The target is an antibiotic biosynthesis monooxygenase from Geodermatophilus obscurus: MSFIQIVEMRSRDIEELEALYEKWERATEGTATLRRSILTRDRSDPHQVTVIAFFDSYEAAMQNSRLPETTALAEKAAALAEGPLAFRDLDVLDEHPGTTRVSP

The starting binder is a nanobody (VHH): EVQLVESGGGLVQAGESLRLSCAASGSISDFQQVGWYRQPPGKQREGVAAILGSGFTNYAESVKGRFAISKANAKNTVYLQMNSLRPEDTAVYYCKVYSPSGNYWGQGTQVTVSS

Structure prediction before any mutation:
């Protein structure tokens, strides 16, 4: 069952966060179990940051969370955050690929 | 399974101090993060302070310099020292543990700061 982790934090250092996640992706290429990650900023509160991480399973996410590079990422992200990180662990019940409407 | 119990809340006057405790029923020595959150009356829950397994701490801007989070591993307890309290700090305070063995919330403790 596919799995998504939501990570929420407040930060004034969005550019540094972007660079941090990019560095993590390069450092874990070939060993990470992450399928995709999306870094977002709330439209109504530009210091509210949400990361959406996609995995093939909860077990894959747990393997990723134990990588030394991921532990280092968590600490560096916390250094750029104002207050605790919040995590939501979500099982994917259904997934629909987006479709572009075909023009006649 | 780990249970978390917050304590130390109460009614205080502005400018006073309180120390909140978050006691765990089992070991939390391998935690990734322990966070304090608060829910003011009629508002959404917000993050207040965090301590990581490494000992690194961070704080919401609104409490920085007034609040201090700490951990006593021997007691499986995390503390939030709240100094120079303001009426705006009135809320139910919750602790949450993120660990490899699971993620756990406490039941909450009320802090009321009168002017």
């Amino acid at each position: 069952m596919s799995f998504i982790q939501i990570v929420e934090m407040r930060s004034r250092d969005i550019e540094e966060l972007e660079a941090l996640y990019e560095k993590w992706e390069r450092a874990t290429e070939g060993t990470a179990t992450l399928r995709r990650s999306i870094l977002t900023r709330d439209r109504s509160d530009p210091h509210q940051v949400t990361v959406i991480a996609f995995f093939d399973s909860y077990e894959a996410a747990m393997q990723n969370s134990r990588l030394p590079e991921t532990t280092a990422l968590a600490e560096k992200a916390a250094a750029l955050a104002e207050g605790p990180l919040a995590f939501r662990d979500l099982d994917v019940l259904d997934e629909h690929p987006g479709t572009t409407r075909v023009s006649p | 399974e780990v249970q978390l119990v917050e304590s130390g809340g109460g009614l205080v006057q502005a400018g006073e101090s309180l120390r909140l405790s978050c006691a765990a029923s089992g070991s939390i020595s391998d935690f990734q993060q322990v966070g304090w959150y608060r829910q003011p009356p009629g508002k959404q829950r917000e993050g207040v302070a965090a301590i990581l397994g490494s000992g690194f701490t961070n704080y919401a801007e609104s409490v920085k310099g007034r609040f201090a989070i700490s951990k006593a591993n021997a007691k499986n307890t995390v503390y939030l020292q709240m100094n120079s309290l303001r009426p705006e700090d009135t809320a139910v305070y919750y602790c949450k543990v993120y660990s490899p063995s699971g993620n756990y919330w406490g039941q909450g403790t009320q802090v009321t700061v009168s002017s």

Residues are numbered sequentially along each chain, not by an antibody scheme. All structures and binding outcomes described here come from computation, not from measurement.

The site runs from a target helix bearing E75, A78 and A79, through a loop containing E82, G83, P84 and L85, into a strand at F87. The nanobody meets the helix with CDR2, surrounds the loop with CDR1, CDR2 and framework residues, and reaches the strand with CDR3. Many of its hydrogen bonds go to the target's backbone. Each variant is built on and compared with the template, the best design up to that point, which is initially the starting nanobody.

The first variant carries N58Q in CDR2. The binder's N58 hydrogen-bonds to the backbone of target A78 and G83 and rests against G83. For N58Q, the predicted verdict on binding is unfavorable. The variant has no reliable placement on the target. Glutamine keeps the amide but holds it one methylene farther out, which probably spoils its fit to the two backbone sites.

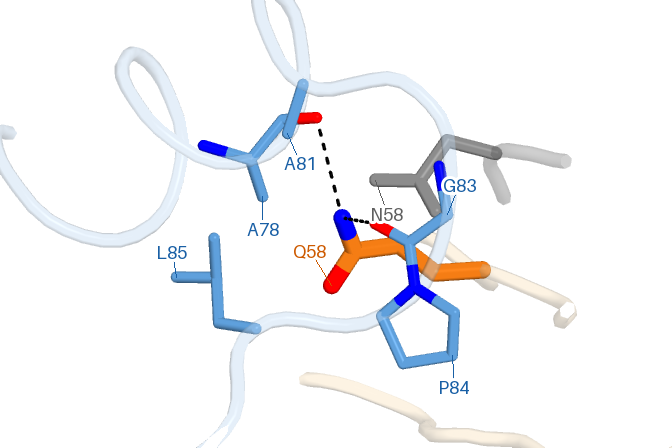
N58Q near target A78, G83 and P84, with the old side chain in gray, the new one in orange and target residues in blue. Here and below, any dashes link polar atoms that lie close in one sampled model; the description keeps to bonds found in a majority of the models.

A50V alters a CDR2 alanine whose methyl group lies against target P84. This mutation is predicted to weaken binding, and the complex takes no well-defined arrangement. Valine is chemically suited to a proline ring, so the likelier difficulty is room for its two extra methyl groups.

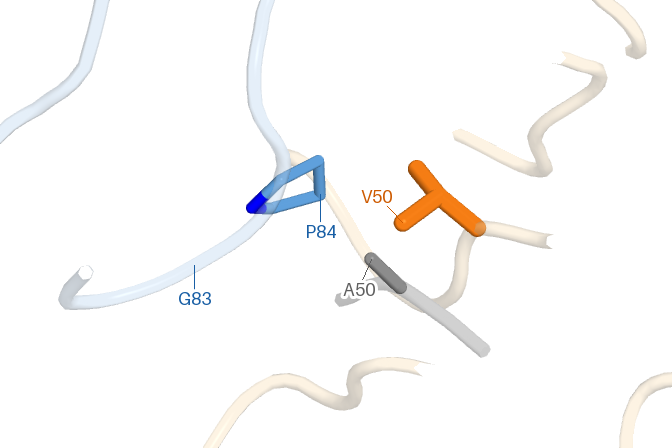
A50V beside target G83 and P84.

In CDR1, Q33L replaces a glutamine that hydrogen-bonds to the backbone of target L85. When Q33L is modeled, the complex is destabilized, and its geometry becomes uncertain. Leucine cannot make that bond and may leave a polar backbone group covered but unpartnered.

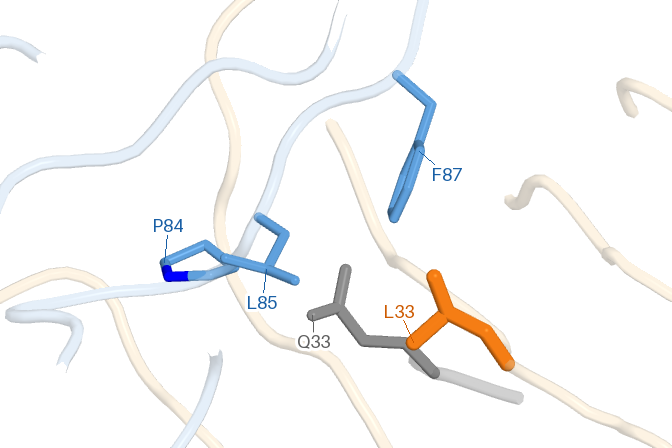
Q33L with target P84, L85 and F87.

G35Y and S54A come together. G35, in CDR1, has no consistent contact with the target, while S54, in CDR2, hydrogen-bonds to target E75. The computed call for the pair is that binding is down, with no dependable binding mode. The added ring could crowd its neighbors, or the lost hydroxyl could matter; the two effects cannot be separated.

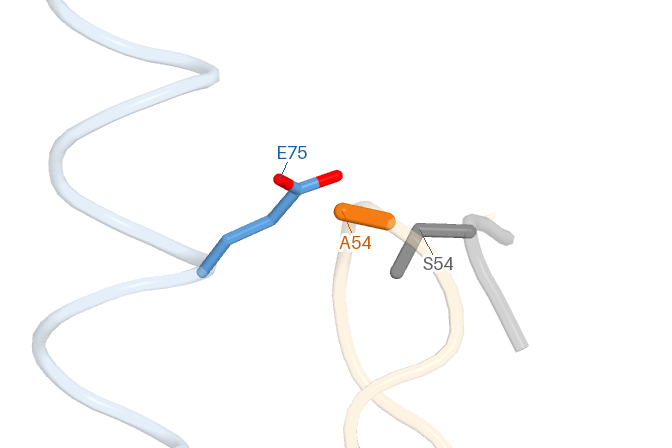
S54A near target E75, with the variant laid onto the template's pose.

Y98F removes the hydroxyl from a CDR3 tyrosine that lies against target F87 and hydrogen-bonds to its backbone. With Y98F, predicted binding comes out weaker than for the template, and the nanobody's position is unresolved. The ring is retained, which suggests that aromatic contact alone is not enough here.

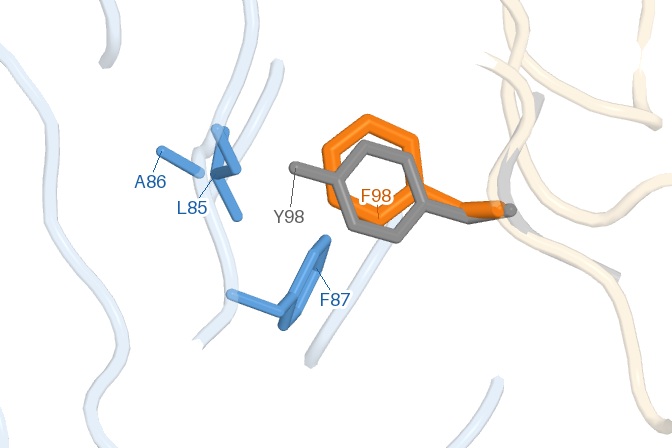
Y98F near target L85, A86 and F87, overlaid on the template's pose.

A50I puts isoleucine in place of the alanine that touches target P84. The modeled interaction loses strength against the template, and no clear docking emerges. As with valine, a branched side chain seems to need more space than the loop allows.

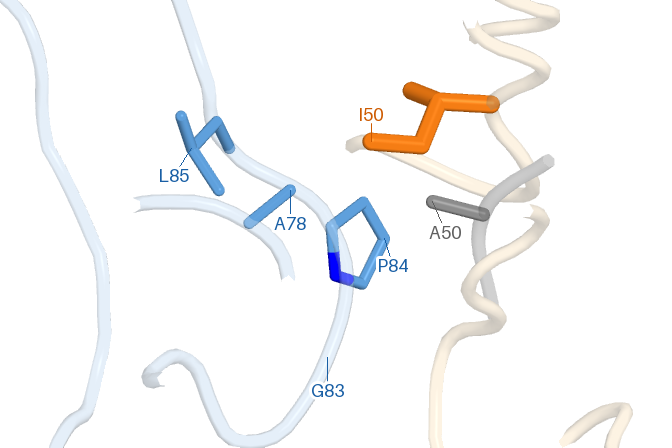
A50I with target A78, G83, P84 and L85.

The next variant combines A50H and S54G, changing the binder's contacts with target P84 and E75, respectively. The predicted verdict is unfavorable, and the orientation of the binder is left in doubt. Histidine adds bulk beside the proline, while glycine removes a hydroxyl and makes CDR2 more flexible. Either could be responsible.

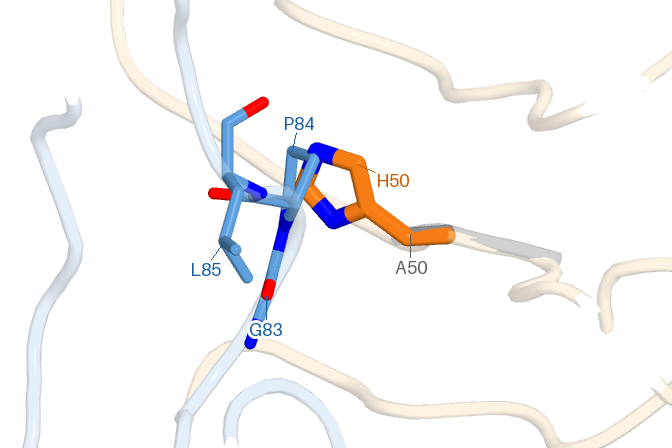
A50H near target G83, P84 and L85, superimposed on the template's pose.

L52H is paired with Y98E. In the template, L52 of CDR2 lies on target E75 and A78, and Y98 engages target F87. Together these mutations are expected to weaken binding, and they yield no trustworthy complex. One makes a nonpolar contact more polar, and the other trades a ring for a negative charge beside a site that already has acidic residues. Their individual costs are unknown.

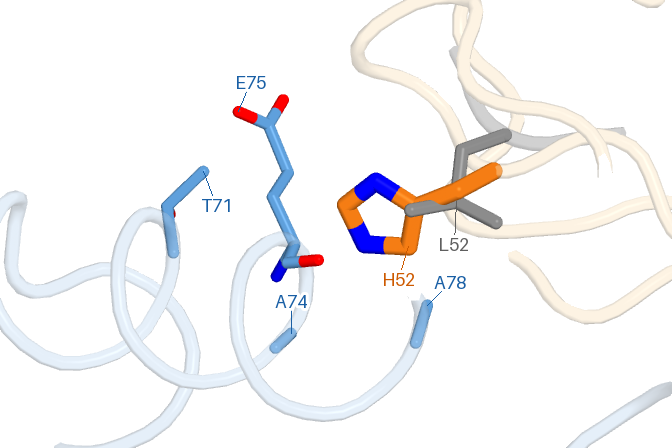
L52H near target A74, E75 and A78, shown on the template's pose.

F56L changes the CDR2 phenylalanine that covers target A78 and A79. When F56L is modeled, the complex is stabilized, and this variant becomes the template. L56 touches the same two alanines, and the binder's N58 gains contact with target A81, although Y37 and Y98 lose their hydrogen bonds to the backbone of target L85 and F87. A smaller aliphatic side chain may let CDR2 settle more comfortably on the helix, but the contacts alone do not account for the gain.

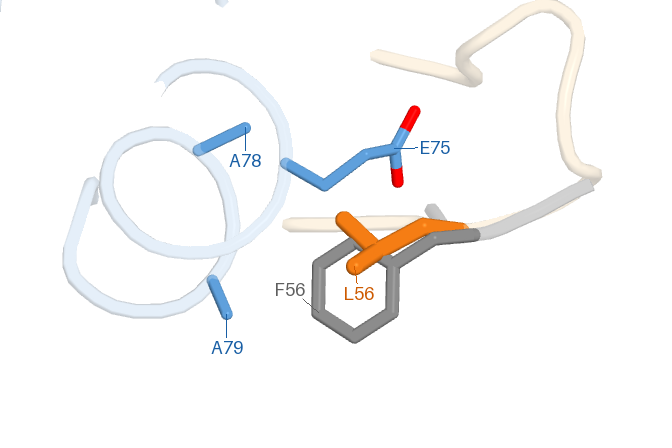
F56L against target E75, A78 and A79.

Q32F introduces a ring at a CDR1 position with no persistent target contact. The computed call is that binding is essentially flat, and the mutation is not kept. F32 finds no lasting partner either. Elsewhere, binder Q33 gains contact with target L85, Y98 bonds to target D89, L56 shifts from target A79 to E75, and N58 leaves target A81. These exchanges apparently balance out.

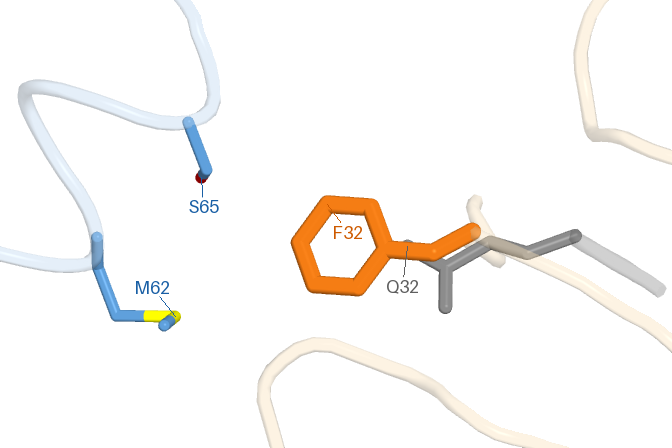
Q32F with target M62 and S65.

A50W places the largest side chain where alanine meets target P84. With A50W, predicted binding comes out far weaker than for the template, and no credible complex forms. Tryptophan often pairs well with proline, but this position apparently has no room for an indole. Every enlargement tried here is consistent with a tight fit.

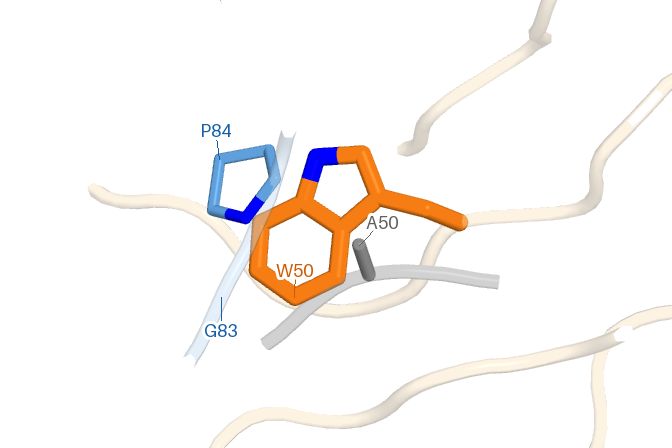
A50W beside target G83 and P84.

L52I swaps the leucine on target E75 and A78 for its isomer. The modeled interaction gains strength over the template, and L52I is carried forward alongside F56L. I52 keeps both contacts, while binder Q33 now lies against target L85 and Y98 hydrogen-bonds to target Q5. Since size is unchanged, shape is the likely cause: branching nearer the backbone may fit the helix better or steady CDR2.

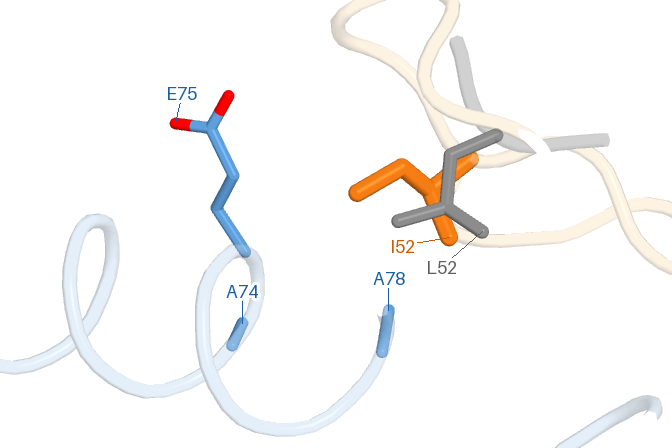
L52I against target A74, E75 and A78.

I52V shortens that isoleucine, which spans target E75 and A78, by one carbon. The predicted verdict is unfavorable, so I52 stays. V52 still touches E75 but no longer reaches A78, and the return of the bond between binder Y37 and the target L85 backbone does not compensate. The position seems to need isoleucine's length as well as its branching.

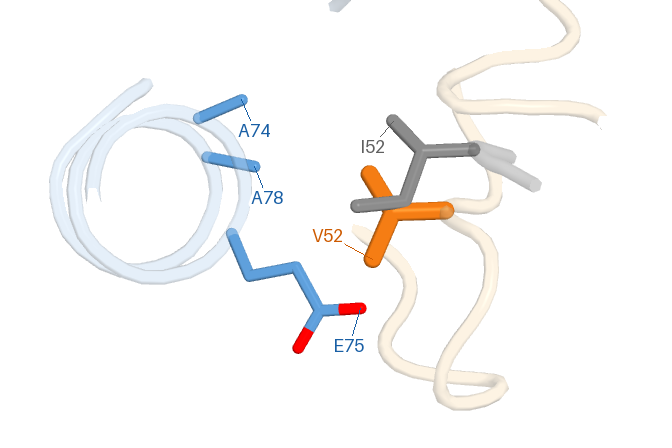
I52V with target A74, E75 and A78.

Q33T is combined with S54N. Q33 now lies against target P84 and L85 and bonds to the L85 backbone, whereas S54 only grazes target E75. The pair is predicted to weaken binding greatly, leaving no settled placement. Threonine may be too short to replace the glutamine's bond, which would agree with Q33L, but a cost from the larger asparagine cannot be excluded.

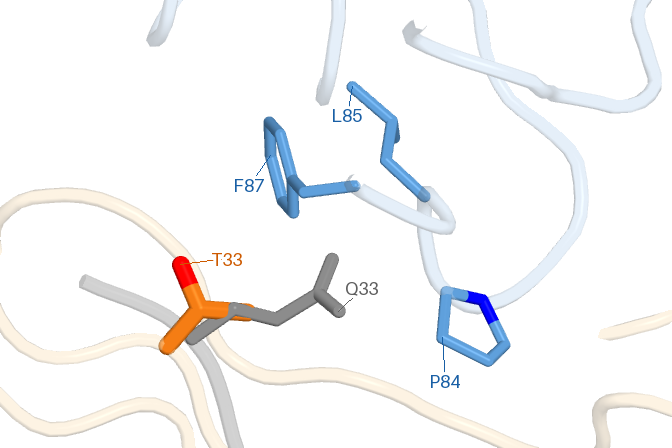
Q33T near target P84, L85 and F87, laid onto the template's pose.

N58G and Y59F alter neighbors in CDR2. N58 bonds to the backbone of target A78 and G83 and touches A81 and G83; Y59 makes a backbone-to-backbone hydrogen bond with G83. When the pair is modeled, the complex is severely destabilized and its arrangement is indeterminate. Phenylalanine could in principle keep a backbone bond, whereas glycine removes the amide altogether. N58G is therefore the likelier cause, though it is not tested alone.

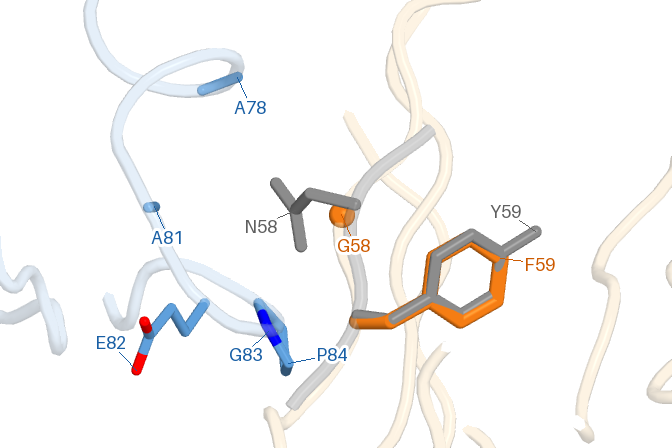
N58G and Y59F near target A78, A81 and G83, overlaid on the template's pose.

N58H offers an imidazole in place of the amide that bridges target A78 and G83. The computed call is that binding is sharply down, with no convincing fit to the target. Histidine can donate and accept hydrogen bonds, but its ring presents them in a different geometry. As with glutamine, polarity without asparagine's dimensions appears insufficient.

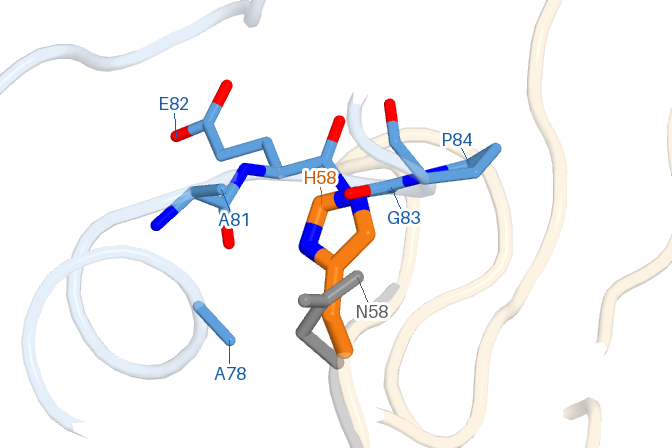
N58H near target A78, A81 and G83, superimposed on the template's pose.

Y98F is now applied to the template containing I52 and L56, where Y98 lies on target F87 and hydrogen-bonds to target Q5 and D89. With this mutation, predicted binding comes out much weaker, and the binder has no secure position. Phenylalanine can make neither bond, so the hydroxyl probably helps fix CDR3 against the target's strands.

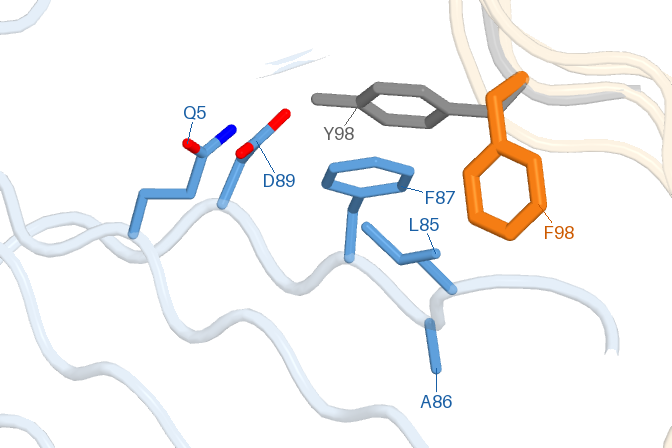
Y98F near target Q5, F87 and D89, shown on the template's pose.

Y59H is paired with S101G. Y59 bonds through its backbone to target G83, while S101, in CDR3, has no regular target contact. The modeled interaction gains strength over the template, and both mutations are kept. H59 only brushes target E82 and G83, but the backbone of G101 hydrogen-bonds to target D89. Binder Y98 also closes against D89, and P100 touches target M62 and bonds through its backbone to target Y58. Glycine may let CDR3 adopt a shape that reaches these residues, although neither mutation can be credited separately.

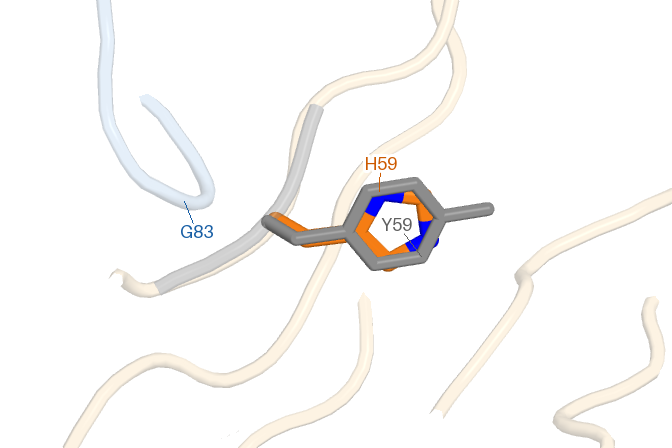
Y59H beside target G83.

On this template, Y98F changes a tyrosine that bonds to target Q5 and D89 and lies against F87 and D89. The predicted verdict is unfavorable, and Y98 is retained. F98 makes only glancing contact with target L85 and F87, and binder P100 and G101 lose their contacts with target Y58, M62 and D89. A new contact between binder E61 and target R12 does not make up the difference. The hydroxyl appears to hold the neighboring stretch of CDR3 in place.

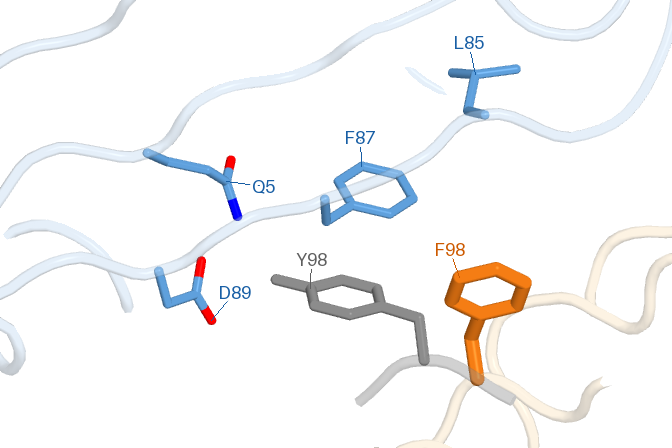
Y98F with target Q5, L85, F87 and D89.

The best design overall carries L52I, F56L, Y59H and S101G, and is predicted to bind far better than the starting nanobody, with a well-defined interface: EVQLVESGGGLVQAGESLRLSCAASGSISDFQQVGWYRQPPGKQREGVAAIIGSGLTNHAESVKGRFAISKANAKNTVYLQMNSLRPEDTAVYYCKVYSPGGNYWGQGTQVTVSS

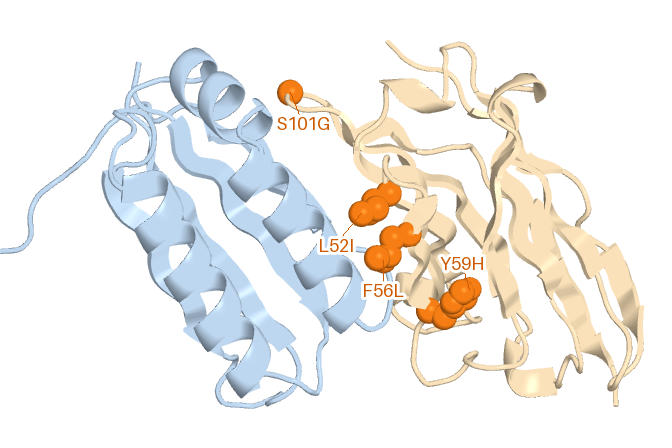
The final complex, with the target in pale blue, the binder in pale orange and the side chains that differ from the start as orange spheres.

The predictions favor a binder that fits closely around the target's G83–L85 stretch and pairs with its exposed backbone. Binder N58 bridges the backbone of target A78 and G83, Q33 bonds to that of L85, and A50 and Y37 lie against P84. This region appears to want asparagine at 58, a long polar side chain at 33 and a small residue at 50. On the helix, the predictions favor medium-sized aliphatic side chains: isoleucine at 52 for target E75 and A78, and leucine at 56 for target A78 and A79.

At the strands, they favor tyrosine at 98, with its ring on target F87 and its hydroxyl bonded to Q5 and D89. Binder P100, G101 and N103 extend this contact to target Y58, M62, D89 and the F87 backbone, with G101 supported only in combination with H59. Binder E61 remains near the like charge of target E82, and no variant mutates it. The changes the predictions argue against are added bulk at 50, a nonpolar residue at 33, replacement of the asparagine at 58, a shorter side chain at 52 and loss of the hydroxyl at 98.